Designing a minibinder against an integrating conjugative element protein

The target was an integrating conjugative element protein from Pseudomonadota.

Target sequence: MLGSRACLALGTDIWIVTDQQHRVHAPSHARVIELDAPTQIETTLSQGLPANPSDAAAEVRDRLGNRAVSQQLTAAYQGVTDAWRIGIAKIPAVVVDQRYVVYGEPDVAHAMARIQAYRETHP

Starting binder: MLIEFFKHIEKFIAFLRGKGEDGKKSMKSFGKIKDDFANLLENLSDEELENFAKFLIEEREERKKQ

The two are predicted to dock like this:
Amino acid sequence: MLGSRACLALGTDIWIVTDQQHRVHAPSHARVIELDAPTQIETTLSQGLPANPSDAAAEVRDRLGNRAVSQQLTAAYQGVTDAWRIGIAKIPAVVVDQRYVVYGEPDVAHAMARIQAYRETHP
Amino acid sequence: MLIEFFKHIEKFIAFLRGKGEDGKKSMKSFGKIKDDFANLLENLSDEELENFAKFLIEEREERKKQ
């Protein structure tokens, strides 16, 4: 259970970068960056928009006034930007403290154990 | 510049899925990525909002091609 103990360590952040085809079972305290999220929220925002550009813009403004919608959009794009910023190269990825990355491991406990072993040999 | 950001985002996602090598580089070349997207969205000009709405409609039409 090294993953759980590393996950609970003071100052430990866990990010999981995924999409529908690369599922990872995330613990409740992990941040999940879902790469399908931009398309999902764009689909929601585009539904039923009128053809007239000014009318469409006004409708988008109204939809973005909904806090849940704006938070969803923000989370979706911020997540992808954060994955780029820390240098993620493929998915699925388990990321600890924005520094240690394990790719291709859908078992978070296994990923955490590998990271803990690495940290113990690379101070 | 918002629309260019969304296009770079799409390329990066494709890169992560193994569908292109330029996506990571594309994001870097965009350069001025906003760290506070909620503030970005609250401060869209009328022109930017029109362009964003057009982008959303274009993406909806692209999804229909599948």

Every structure and every effect on binding described here came from computational prediction, and none was measured.

1. The first candidate was F5→L + K32→S. In the binder's first helix, F5 rested against target Y77, while K32, in the second, had no steady partner. Taken on its own, this pair appeared neutral for predicted binding, so the starting design remained the running best. Neither new residue held a contact with the target, which suggested that the ring at position 5 was dispensable.

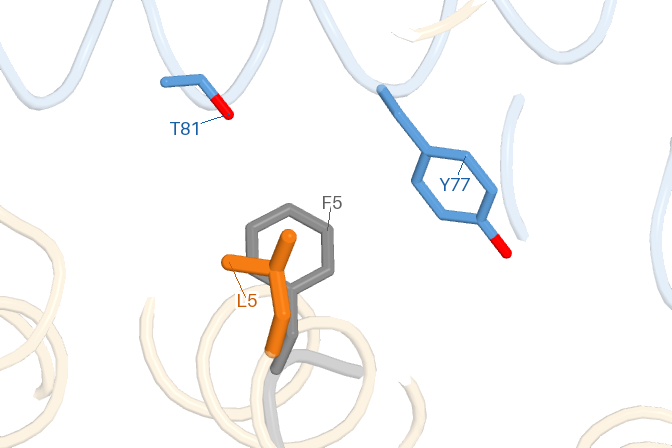
F5→L beside target Y77 and T81, with the old side chain in gray, the new one in orange and the target's residues in blue. Only one of the repeated predictions is pictured each time, with dashes for its possible hydrogen bonds; a bond that most other predictions lack is treated as absent in the text.

2. Next came K54→H + I57→L in the fourth helix, where K54 lay against target P53 and I57 against target L49. With these changes, the binder was predicted to hold the target just as firmly, and neither was kept. H54 let go of the proline, while L57 reached target L49, A51 and A56. A loss and a gain may have cancelled, or neither mattered much.

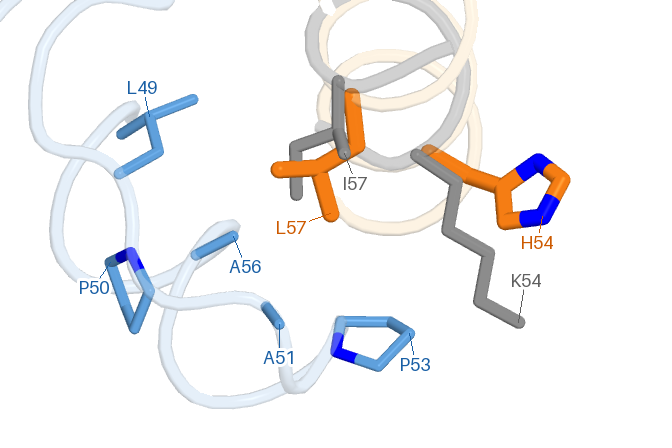
I57→L and K54→H with target L49, P50, A51, P53 and A56.

3. In F15→W + K28→L, the first-helix phenylalanine had touched target A89, and the second-helix lysine had only grazed target W84. The pair left the modelled hold as it was, and the running best stood. W15 still met target A89 and L28 settled against target W84, while binder F5 and F55 lost contacts. The larger ring apparently found nothing more to cover.

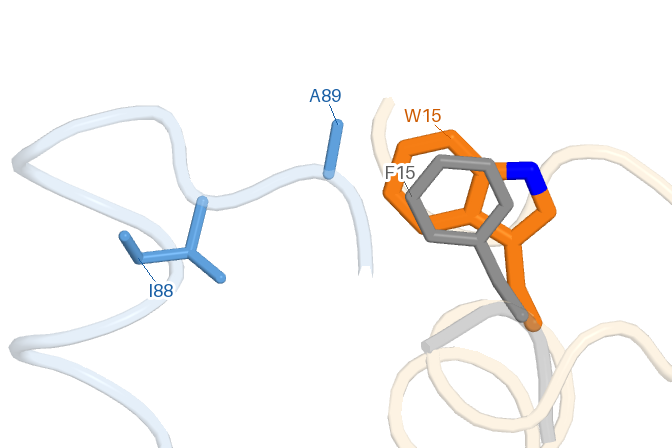
F15→W near target I88 and A89.

4. Then came K24→R + N51→D. From the second helix, K24 touched target G87 and hydrogen-bonded to its backbone, with a further backbone hydrogen bond to target W84. N51, in the fourth, had no lasting contact. This variant looked like a better binder in the prediction and became the running best. R24 kept the bond to target W84 and lay against target W84 and A89, while D51 stayed off the interface. Binder K34 gained backbone hydrogen bonds to target Q78 and T81, and F5 shifted from target Y77 to T81. The second helix may have seated better, but neither change could be credited alone.

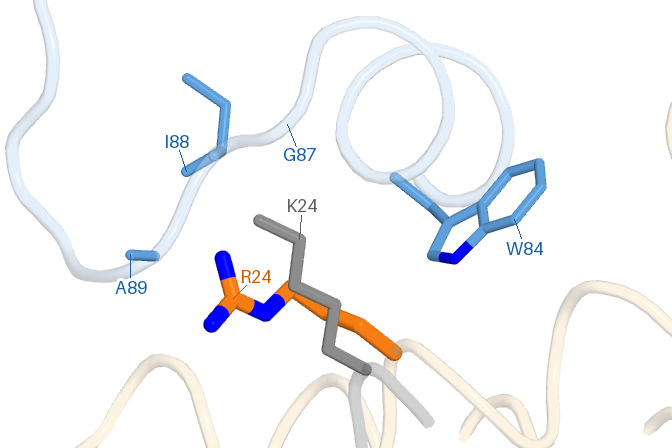
K24→R among target W84, G87, I88 and A89.

5. L44→V + R63→P altered a loop leucine that brushed target R61 and L64, and a fourth-helix arginine that touched target T43 and hydrogen-bonded to target S46. Together, the changes appeared to strongly disfavor predicted binding and were dropped. Neither replacement kept a steady contact. Proline cannot offer arginine's hydrogen bonds and tends to disrupt helices, a plausible cause, though the valine may have contributed.

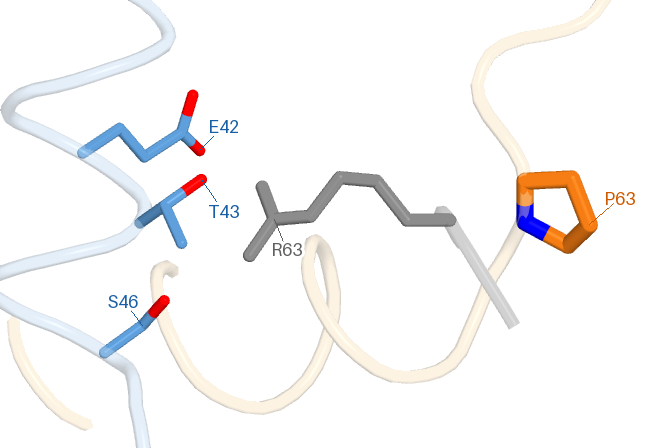
R63→P beside target E42, T43 and S46.

6. The next candidate, F5→M + R24→A, replaced the ring on target T81 and the arginine on target W84 and A89. The modelled binder held the target just as firmly, so the running best stayed. M5 had no stable partner, and A24 retained only the backbone hydrogen bond to target W84. The long side chain at position 24 thus seemed optional, although new contacts from binder F37 may have compensated.

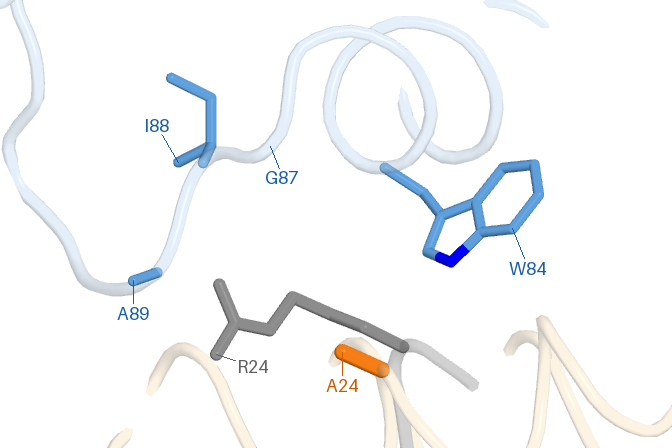
R24→A with target W84, G87, I88 and A89.

7. R24→Y + L49→M changed that same arginine along with the binder's fourth-helix L49, which sat against target A57, V60 and R61. This left the predicted grip unchanged and was not carried forward. Y24 leaned on target W84 and G87 without the backbone bond, and M49 added target L64 to the leucine's partners. Both sites seemed to tolerate a different side-chain shape.

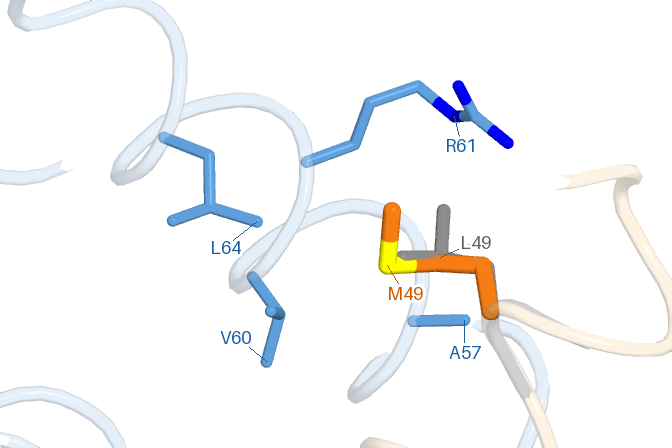
Binder L49→M against target A57, V60, R61 and L64.

8. For F37→T + A53→V, the third-helix F37 had covered target L73, T74 and Y77, with a backbone hydrogen bond to target Q78, and the fourth-helix A53 had faced target A56 and A57. The variant was computed to bind neither better nor worse than the running best and was set aside. T37 touched target Y77 and Q78 and hydrogen-bonded to target T81, while V53 additionally reached target V60. These gains may have offset the missing ring.

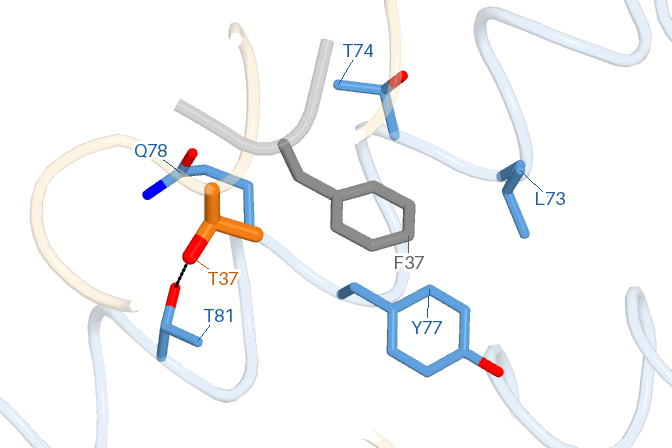
F37→T with target L73, T74, Y77, Q78 and T81.

9. R17→K + I57→Y involved the first-helix arginine that formed salt bridges with target D19 and D36, and the isoleucine on target L49. Taken as a pair, they appeared to disfavor binding in the model and were discarded. K17 preserved the salt bridges, but Y57 only skimmed target L49, P50 and A51, and binder L16 lost its backbone hydrogen bond with target I91. Tyrosine may have fitted the nonpolar patch poorly, or the shorter lysine may have shifted the first helix.

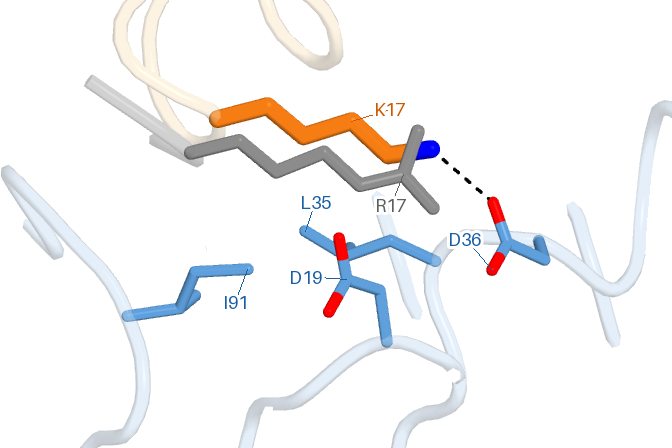
R17→K near target D19, L35, D36 and I91.

10. F5→L + R24→M returned to the ring on target T81 and the arginine on target W84 and A89. With this pair, the binder was expected to hold on equally well, and the running best was retained. L5 made no steady contact, and M24 touched only target G87. Binder K34 lost its backbone hydrogen bonds, as it had in other neutral candidates, so these were probably not essential.

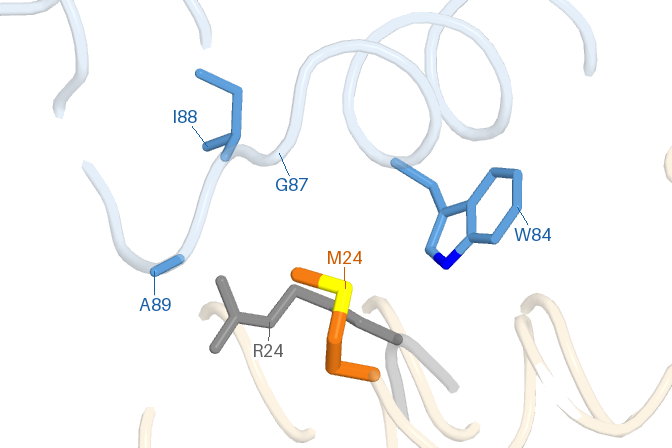
R24→M beside target W84, G87, I88 and A89.

11. In F6→R + R24→K, the first-helix F6 had leaned on target Y77, and R24 on target W84 and A89. The changes left the computed hold where it was and were not adopted. R6 touched and hydrogen-bonded to target Y77 and formed a salt bridge with target E42, while K24 stayed on target W84. Either R6 made up for the return to lysine, or arginine at position 24 had never been the source of the earlier gain.

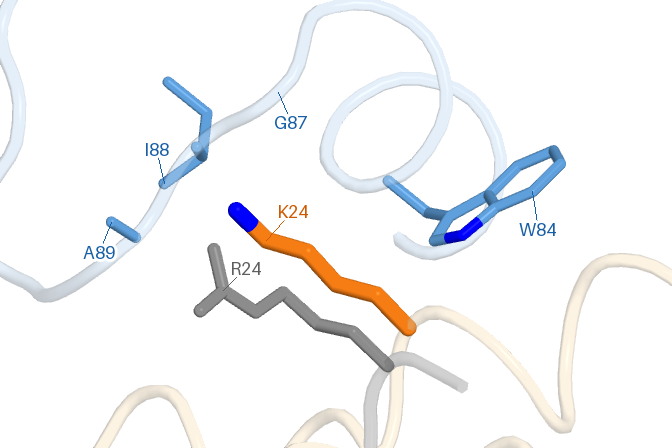
R24→K among target W84, G87, I88 and A89.

12. K19→E + F55→Y took a loop lysine with no regular target partner and a fourth-helix ring lying against target E42. The variant looked like neither a stronger nor a weaker predicted binder, and the running best stood. E19 remained unengaged, while Y55 added a hydrogen bond to target E42. Such a bond may gain little when it merely replaces bonds to water.

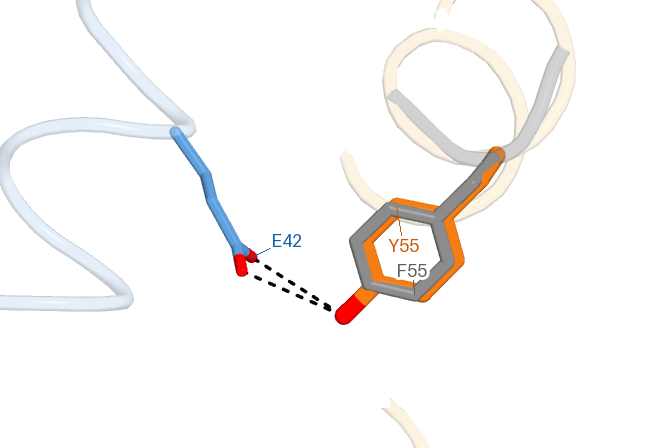
F55→Y next to target E42.

13. Next was F12→I + R63→Q. In the first helix, F12 spanned target V80, A83 and W84, while R63 engaged target T43 and S46. This combination appeared to weaken predicted binding and was dropped. I12 no longer reached target A83, and Q63 scarcely met target T43 and lost the bond to target S46. Both replacements may have been too short, though their effects could not be separated.

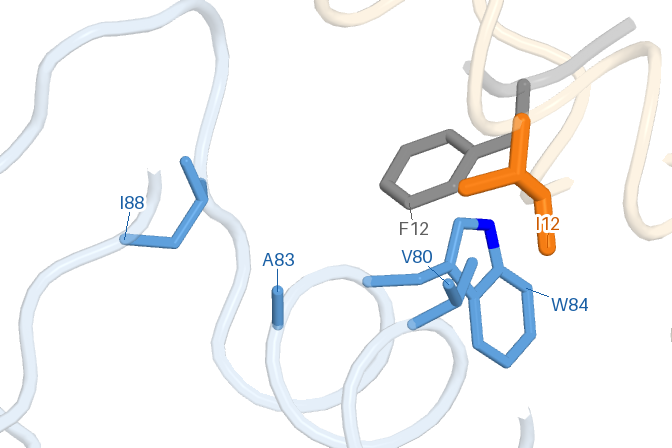
F12→I with target V80, A83, W84 and I88.

14. F12→W + F52→Y changed the same ring on target V80, A83 and W84, plus a fourth-helix ring nestled among target L45, V60 and L73. The modelled binder held the target less firmly, so neither change survived. W12 kept the old partners, although binder I13 lost target V80. Y52 stayed on target V60 but left L45 and L73 and hydrogen-bonded to target E42. The hydroxyl may have drawn that ring out of its hydrophobic site, and tryptophan may have crowded its neighbor.

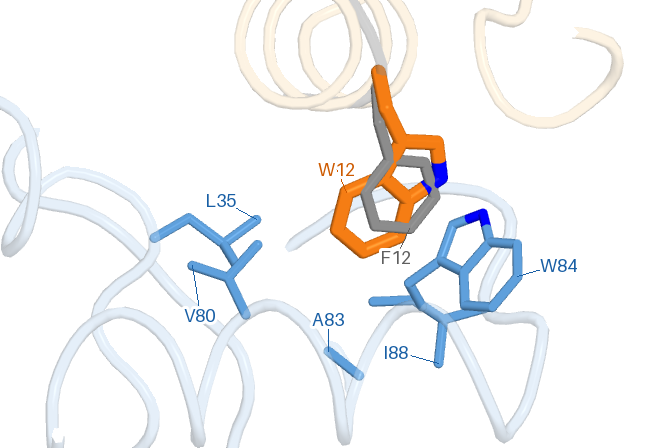
F12→W beside target L35, V80, A83, W84 and I88.

15. F12→W + R63→T again replaced the ring on target V80, A83 and W84, now with the arginine on target T43 and S46. This left the predicted hold looser than that of the running best, which stayed. W12 added target I88, but binder I13 lost target V80, and binder L16 lost target L35 and its backbone bond with target I91. T63 had no steady contact. Crowding by tryptophan and the loss of arginine's reach were both plausible causes.

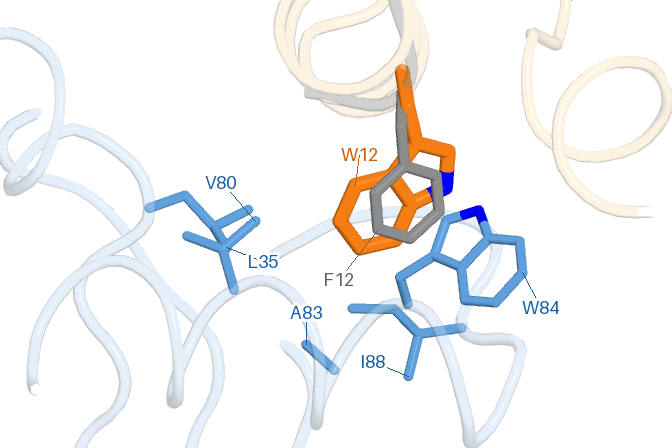
F12→W with target L35, V80, A83, W84 and I88.

16. In F6→L + K28→E, the phenylalanine had rested on target Y77, and the lysine by now lay against target W84. The variant looked like a better binder in the prediction and became the running best. L6 and E28 kept those same partners, so the contacts did not explain the gain, and neither change was tested alone.

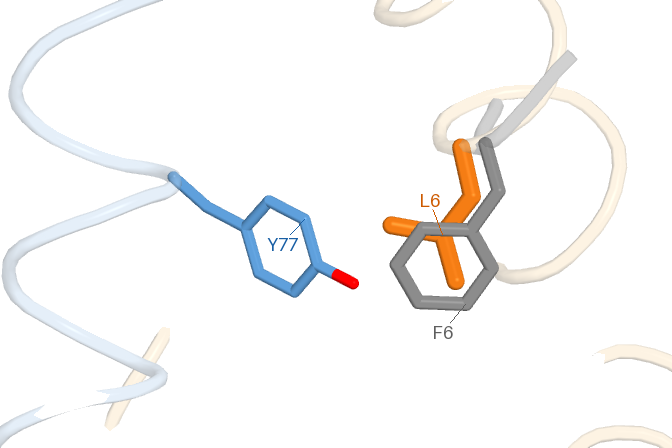
F6→L against target Y77.

17. L6→P + L56→E replaced the leucine on target Y77 and a fourth-helix leucine set among target E42, L45, L49 and V60. Taken together, these changes appeared to disfavor predicted binding severely and were rejected. The binder could not be placed reliably, so there were no new contacts to interpret. Proline may have broken the first helix, and glutamate would have put a charge into a largely hydrophobic site beside the acidic target E42.

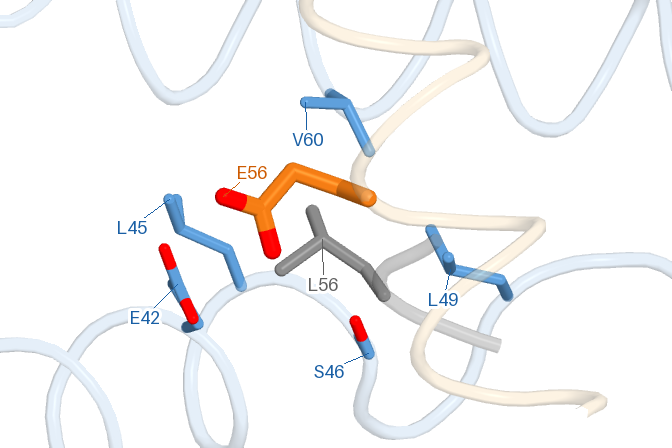
L56→E with target E42, L45, S46, L49 and V60.

The best design overall was candidate 16, carrying F6→L + K24→R + K28→E + N51→D. It was predicted to bind better than the start, with a confidently modelled interface.

Final binder: MLIEFLKHIEKFIAFLRGKGEDGRKSMESFGKIKDDFANLLENLSDEELEDFAKFLIEEREERKKQ

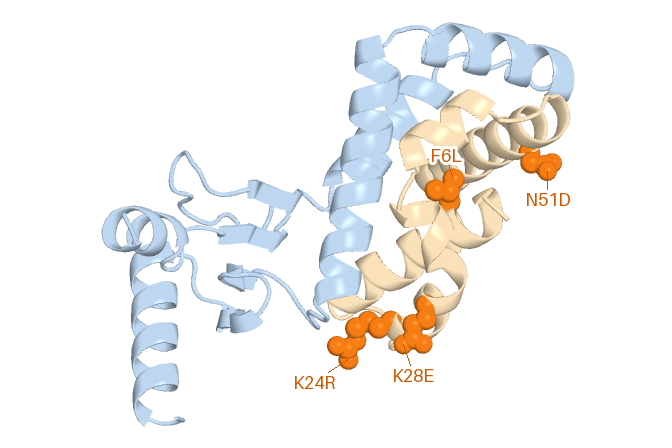
The whole final complex, with the target in pale blue, the binder in pale orange and the side chains that differ from the start as orange spheres.

The predictions favored hydrophobic faces on the binder's first and fourth helices. On the first, L6, I9, F12, I13 and L16 covered the target surface around L35, Y77, V80, W84 and I91. On the fourth, L49, F52, L56 and I57 covered target L45, L49, V60 and L73. Around these, the best design retained polar contacts: R17 with target D19 and D36, D35 with target R85, D46 with target R61, and R60 and R63 with target S46.

Binder positions 5 and 24 were tolerant, and extra hydrogen bonds did not reliably improve predicted binding. Since changes always came in pairs, the advice on single positions remained an inference. The predictions favored keeping both adopted pairs, phenylalanine at 12 and 52, an aliphatic side chain at 57, and arginine at 63 and perhaps 17, while avoiding proline in the helices and a negative charge at 56.